Editing a minibinder against a BrnT family toxin

The target is a BrnT family toxin from Polymorphobacter.

Target sequence: MTNAAKHGIDFEEAQAIWSDQNRVETGGAFHGDEQRSRVIGQIAGKCWTAIITRRGERIRLISVRRARDDEARFYLG

Starting binder: LVKLLLKIYEAMGGNAVAFLRFLLPVFKKAVKARDKNVIGDIAEVYQKVVKKGGLSSSDRSSIKLEFLSALMEYYEKEDND

Predicted structure:
């Protein structure tokens, strides 16, 4: 199942999250030499949470979902 | 719980930085306990306190990151297999 089918946004649309100057990236657990992080930001007035990996400067999008209510409250606060 | 926390905020002189830094370890405990109701109540209180103002932009950003980082520990297990 694609990210668009599951969460209502494809990875191309999700690139707009990096245009949000107020976006927040949190660190996460390592899986091998990659660190999984979350980026919370707005796209077209809606809050989304992108799950990414970083290896050096490379960022890979794993999934993007609507931000949960508590995530959105902290992000918007 | 929201009313109690807001009474503590007022007892701290409405000092948003001091209150939110007090609240953070309480939030981290709720996250470890996976107490969804307390997590939600704290998120509501956070939002109300931030809306009242009194935070510099750097304090607001730093505090927001600490709360979101703690919350992501909760969702990391739910988002993974």
């Amino acid at each position: 199942m694609t990210n668009a089918a599951k969460h209502g946004i494809d990875f191309e649309e999700a690139q707009a999250i990096w245009s949000d100057q107020n976006r927040v990236e949190t660190g996460g657990a390592f899986h091998g030499d990659e660190q999984r992080s979350r980026v919370i930001g707005q796209i077209a007035g809606k809050c989304w949470t992108a799950i990414i990996t970083r290896r050096g400067e490379r960022i890979r999008l794993i999934s993007v979902r609507r931000a949960r209510d508590d995530e959105a409250r902290f992000y918007l606060g | 719980l929201v009313k109690l926390l807001l009474k503590i905020y007022e007892a701290m002189g409405g000092n948003a930085v001091a209150f939110l830094r007090f609240l953070l370890p309480v939030f981290k405990k709720a996250v470890k306990a996976r107490d969804k109701n307390v997590i939600g109540d704290i998120a509501e209180v956070y939002q109300k306190v931030v809306k009242k103002g009194g935070l510099s932009s750097s304090d607001r950003s730093s505090i927001k990151l600490e709360f979101l980082s703690a919350l992501m520990e909760y969702y990391e297990k739910e988002d993974n297999d």

Every structure and outcome here is predicted by computation, and none is measured.

Are the binder edits Y46D and Q47I a gain, a loss or neutral for binding? Prediction: a loss. In the binder's third helix, Y46 rests against the target's F74 and G77, while Q47 hydrogen-bonds to the target's R73. The shorter aspartate reaches only F74, and isoleucine, with no polar group, finds no steady partner. The starting design remains the current lead.

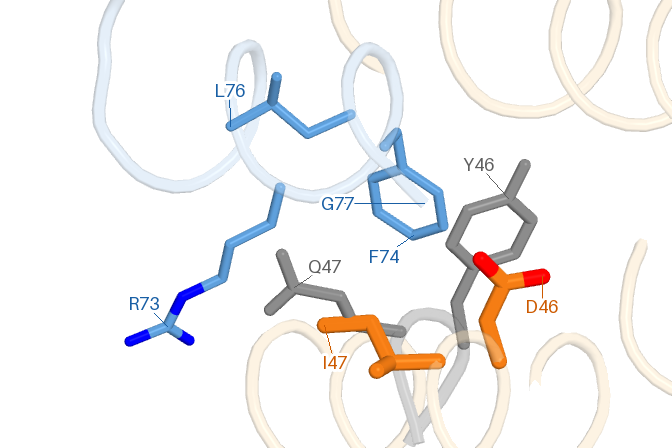
Y46D and Q47I near target R73, F74 and G77, with old side chains gray, new ones orange and target residues blue. Here and below, any dashes link polar atoms that lie close in one sampled model; the text counts only contacts that most of the models share.

Would Q47Y and E76R help or hurt the interaction? Prediction: they help. Y47 trades the hydrogen bond to target R73 for packing against L76 and G77, and binder K51 now bonds to the L76 backbone. In the fourth helix, R76 only grazes target R38, which the glutamate leaned on. The tyrosine's reach seems the likelier benefit, and both edits enter the current lead.

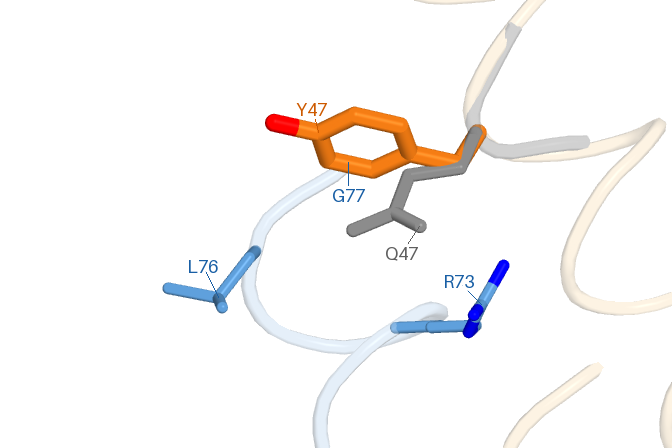
Q47Y beside target R73, L76 and G77.

Will the target be bound less tightly after E44W and K64V? Prediction: yes, much less tightly. In the current lead, E44 touches target R73, and K64 lies along F74 and Y75 while hydrogen-bonding to the backbone of Y75 and G77. Valine's side chain cannot make those bonds, which may explain why the variant has no reliable placement on the target.

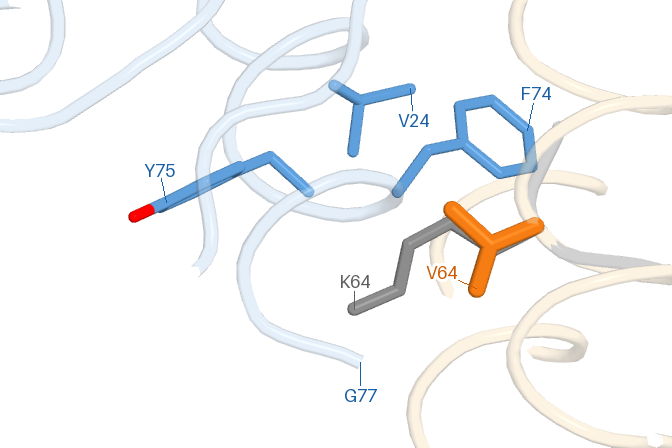
K64V near target F74, Y75 and G77, overlaid on the earlier pose.

Do I39N and R76P damage binding? Prediction: they do. I39 sits against target D70, which the asparagine hardly reaches, and binder Y75 stops packing there too. P76 stays as marginal to target R38 as the arginine, but proline may strain the helix.

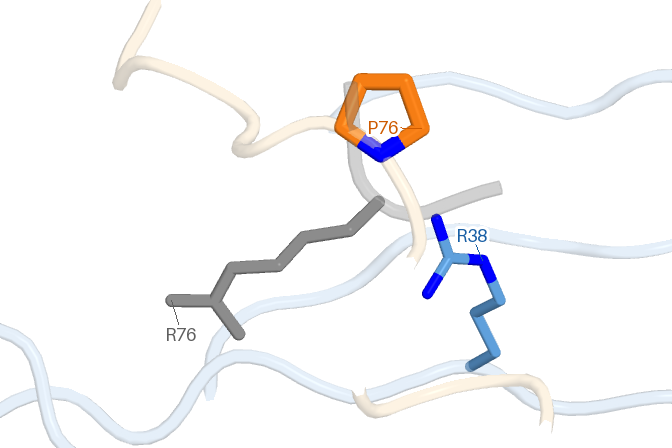
R76P beside target R38.

Would a variant with A43Q and F67L outcompete the current lead? Prediction: no, it would probably lose by a wide margin. A43 nestles against target D70, R73 and F74, and F67 also meets F74. The variant's binding mode is uncertain, but glutamine may crowd a tight spot while leucine removes an aromatic partner.

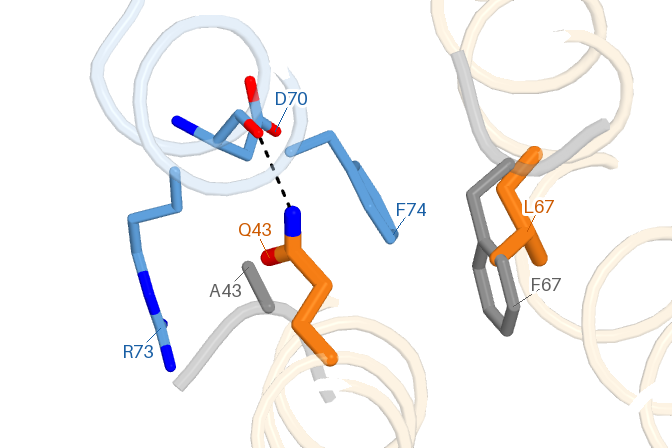
A43Q and F67L around target D70, R73 and F74.

Do I39P and R76Y raise affinity? Prediction: no, they reduce it. Y76 finds a new contact with target R36, but P39 all but lets go of D70. Proline also lacks the backbone hydrogen that helices use for bonding, so it may unsettle the third helix.

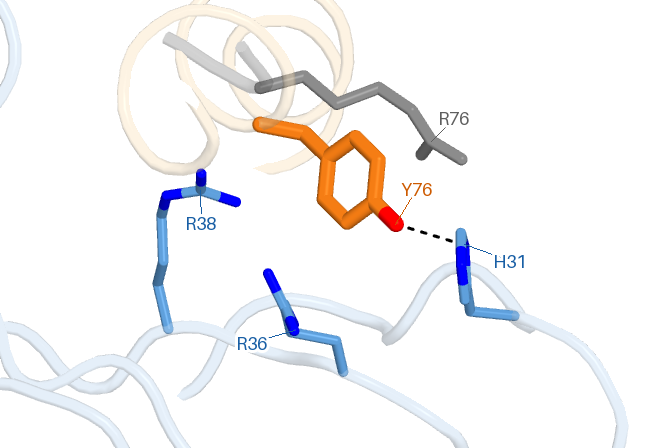
R76Y near target H31, R36 and R38.

Do A43W and S69Q amount to a gain, a loss or neither? Prediction: a large loss. S69 only brushes target T26, whereas A43 fits closely against D70, R73 and F74. No dependable pose emerges, and the suspicion is that tryptophan cannot fit where a methyl group sits.

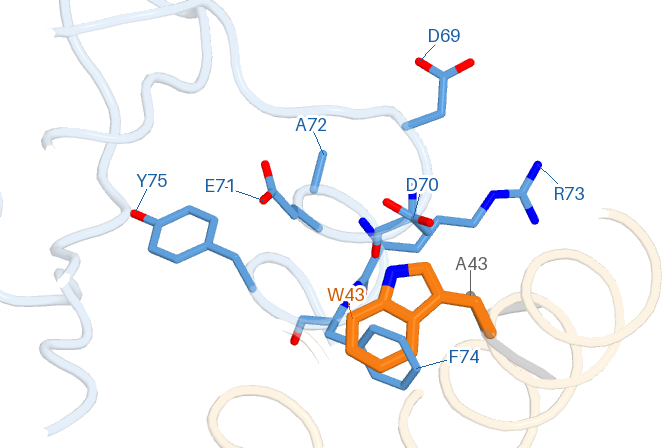
A43W near target D70, R73 and F74, overlaid on the earlier pose.

Would Y47D and E78D help or hurt? Prediction: they hurt badly. D47 touches target R73 in place of L76 and G77, and binder I39 and A43 lose contact with D70, with A43 also leaving R73. Position 78 contributes little either way, so the missing tyrosine is the likelier cause.

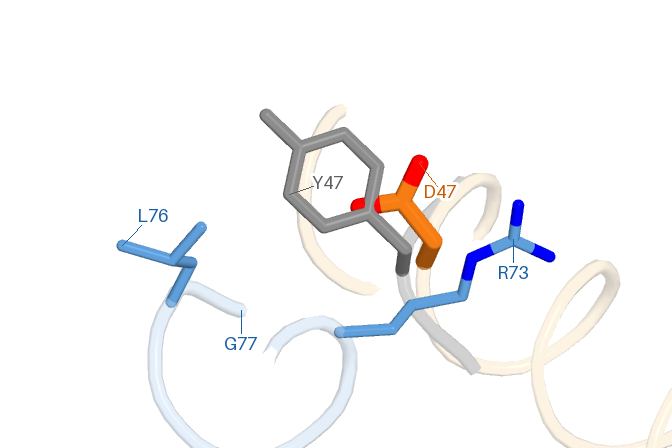
Y47D beside target R73, L76 and G77.

Will L71H and Y75W loosen the binder's hold? Prediction: yes, greatly. H71 hydrogen-bonds to target R38 and D70 but gives up the leucine's packing on E71 and F74. Binder Y75 lies across target R68, D70 and E71 and hydrogen-bonds to D70, whereas tryptophan keeps no stable contact. The new polar bonds apparently cannot repay these losses.

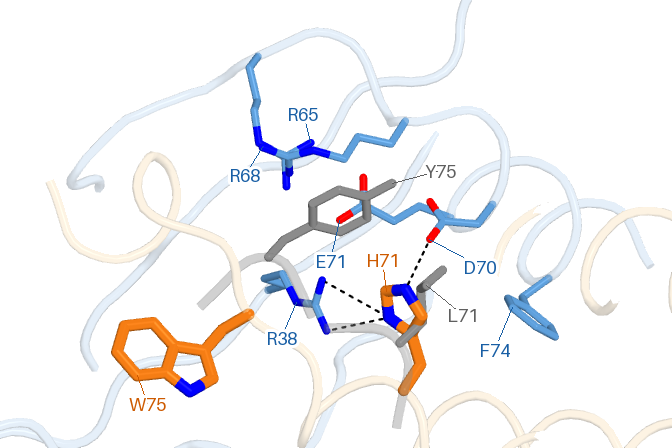
L71H and Y75W among target R38, R68, D70, E71 and F74.

Is binding harmed by V50S and M72H? Prediction: no, it improves. S50 touches target G77 just as the valine does. M72 rests on target T26, R38 and E71, and histidine keeps the R38 contact while adding a hydrogen bond to T26. A polar ring plausibly suits this polar patch, and both edits join the current lead.

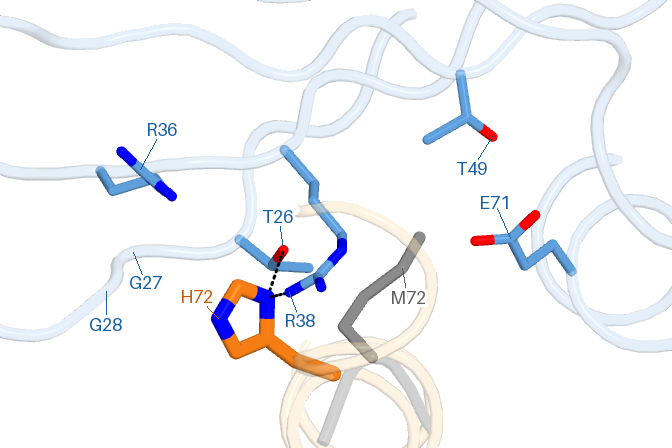
M72H near target T26, R38 and E71.

Would A43V with L68I beat the current lead for the target? Prediction: no, it would probably lose. V43 keeps the alanine's partners, and I68 adds target T26 to the leucine's V24, I40 and F74. The contacts do not explain the decline, though both new side chains branch near the backbone, which helices tend to disfavor.

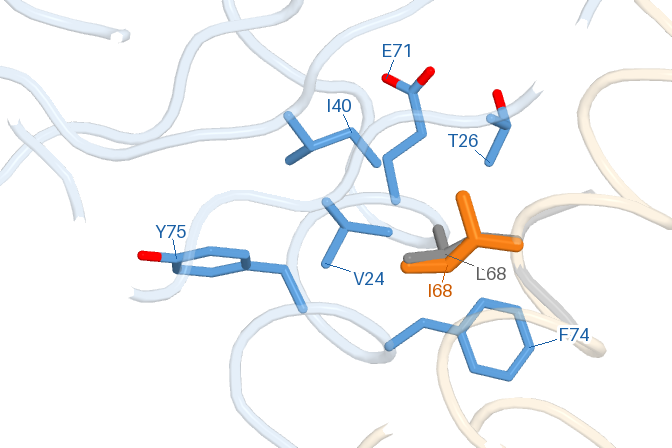
L68I among target V24, T26, I40 and F74.

Are L71F and D79E affinity-raising edits? Prediction: no, affinity falls. F71 keeps the leucine's partners, and E79 retains salt bridges to target R38 and R65 while leaving I51. However, binder Y75 loses its hold on target D70, and K64 slips off F74. The larger side chains may be displacing their neighbors.

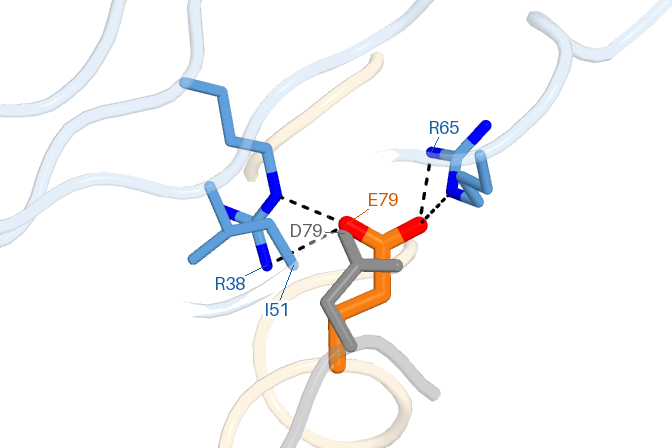
D79E near target R38, I51 and R65.

Should L65K with R76D count as a gain, a loss or neutral? Prediction: a loss. K65 swaps the leucine's packing on target T26 for a hydrogen bond to the E25 backbone, and D76 forms a salt bridge with R38. Both look attractive, so the contacts offer no clear reason for the result.

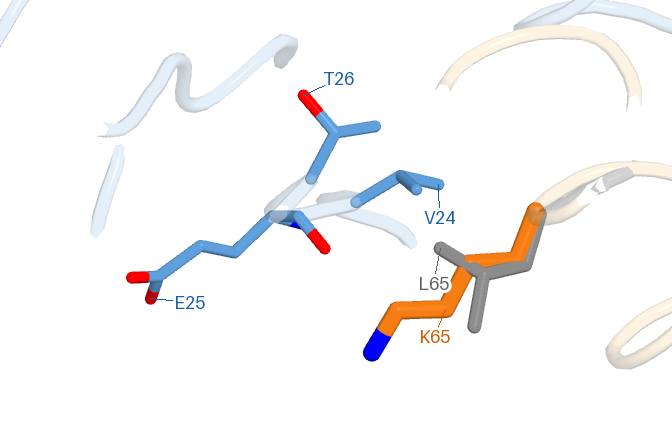
L65K beside target V24, E25 and T26.

Do E44Q and Y46E help the interaction or hurt it? Prediction: they hurt it severely. E44 scarcely meets target R73, but Y46 covers F74 and G77. The variant cannot be placed with confidence, perhaps because a charged side chain is a poor substitute for a ring beside F74.

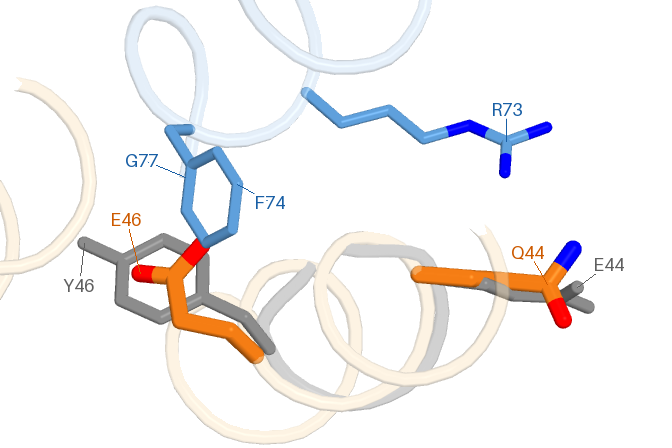
Y46E and E44Q near target R73, F74 and G77, overlaid on the earlier pose.

Is the target held less tightly after A43P and Y46K? Prediction: yes, far less tightly. Both positions face target F74, and again no trustworthy pose results. Proline may distort the helix, and position 46 has now fared poorly with either charge, suggesting that the ring matters.

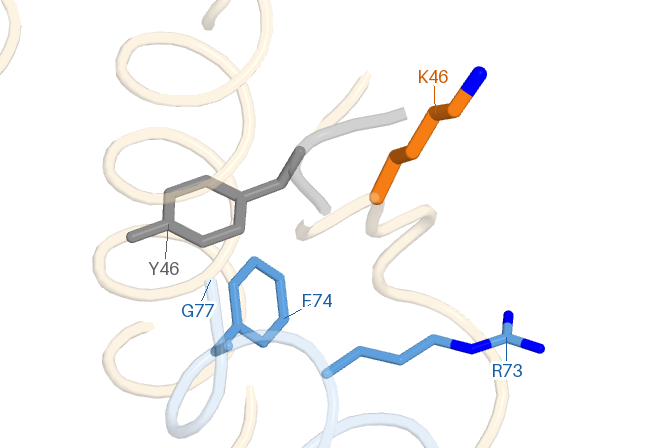
Y46K near target R73, F74 and G77, overlaid on the earlier pose.

Do F27H and L71V impair binding? Prediction: no, they improve it. H27, in the second helix, keeps the contact with target F74. The smaller V71 withdraws from target D70 and E71 and touches only F74. Binder I42 now reaches F74, and L68 adds target E71 and Y75, although K64 leaves F74 and L65 leaves T26. Less bulk may let the helices settle more snugly. Both edits pass into the current lead.

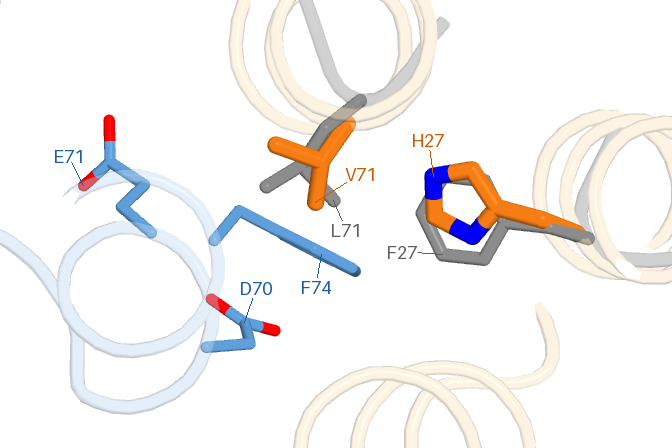
L71V and F27H around target D70, E71 and F74.

Could L68F with V71E outcompete the current lead? Prediction: no, it would probably fall far behind. L68 fills a largely hydrophobic patch that includes target V24, I40, F74 and Y75, and V71 adjoins F74. The pose becomes uncertain. Phenylalanine may be too large, and glutamate would bring negative charge near the target's D70 and E71.

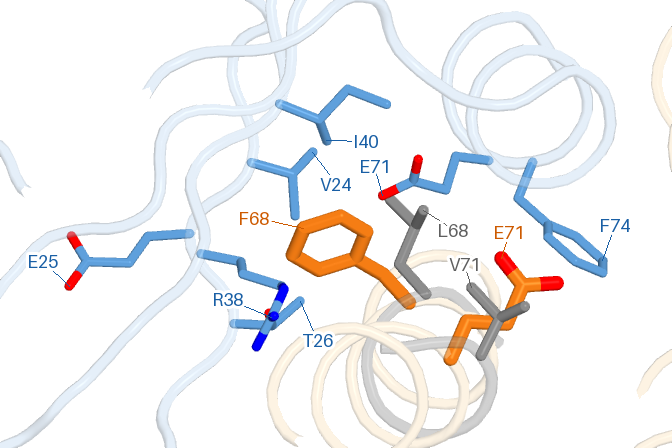
L68F and V71E near target V24, I40, E71 and F74, overlaid on the earlier pose.

Do K64R and H72L bring a gain in affinity? Prediction: no, it drops sharply. R64 reproduces the lysine's contacts. L72 still touches target T26, R38 and E71, but cannot make the hydrogen bonds that H72 now forms with T26 and E71. This supports the idea that position 72 benefits from polarity.

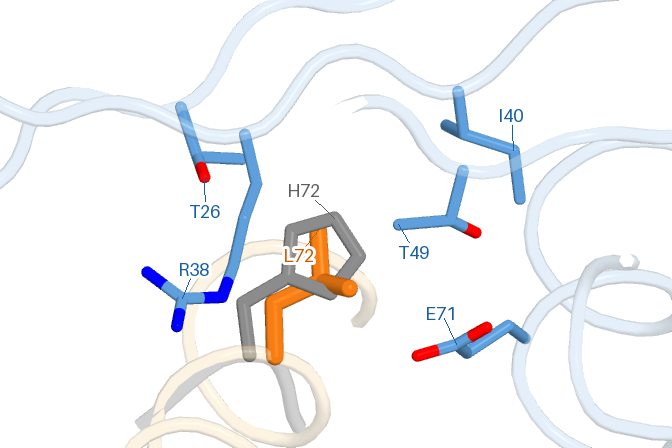
H72L among target T26, R38 and E71.

Are Y47D and K64R a gain, a loss or neutral? Prediction: a loss. R64 again matches the lysine. D47 forms a salt bridge with target R73, and binder Y46 bonds to the F74 backbone, but the tyrosine's packing on L76 and G77 disappears along with binder K51's bond to L76. Covering the target's end seems worth more than the charge pair.

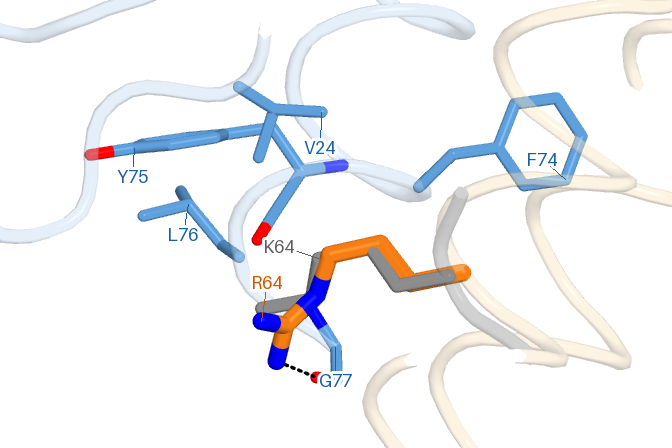
K64R near target F74, Y75 and G77.

The best design overall carries F27H, Q47Y, V50S, L71V, M72H and E76R. It is predicted to bind far better than the start, with a confidently modelled interface.

Final binder: LVKLLLKIYEAMGGNAVAFLRFLLPVHKKAVKARDKNVIGDIAEVYYKVSKKGGLSSSDRSSIKLEFLSAVHEYYRKEDND

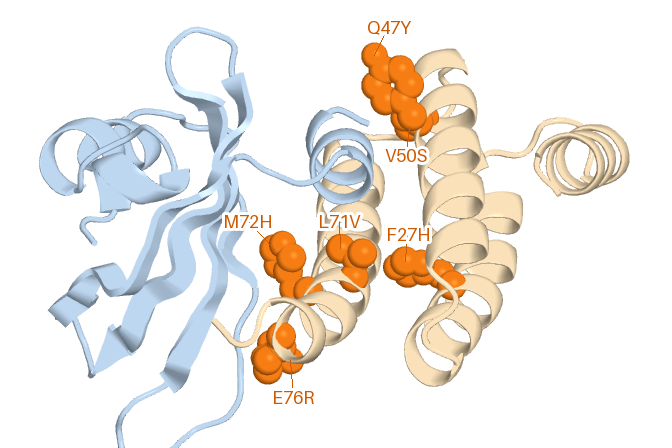
The final complex, with the target pale blue, the binder pale orange and side chains that differ from the start as orange spheres.

Because edits come in pairs, preferences at single positions remain inferences. The predictions favor enclosing target F74 with binder H27, I42, A43, Y46, F67, L68 and V71, keeping 43 tiny, 46 aromatic, 68 a leucine and 71 compact and nonpolar. At the end of the target chain, they favor tyrosine at binder position 47, with K51, R60 and K64 donating hydrogen bonds to the target backbone.

On the polar side, they favor binder H72 bonding to target T26 and E71, binder Y75 and I39 against D70, and an acidic D79 pairing with R65 and R68. Binder R76 sits near the like-charged R38, yet no variant replacing it does better. The predictions argue against prolines in the helices, extra bulk at 43, 68 or 71, charges in place of the tyrosines at 46 and 47, and giving up established packing for a new salt bridge.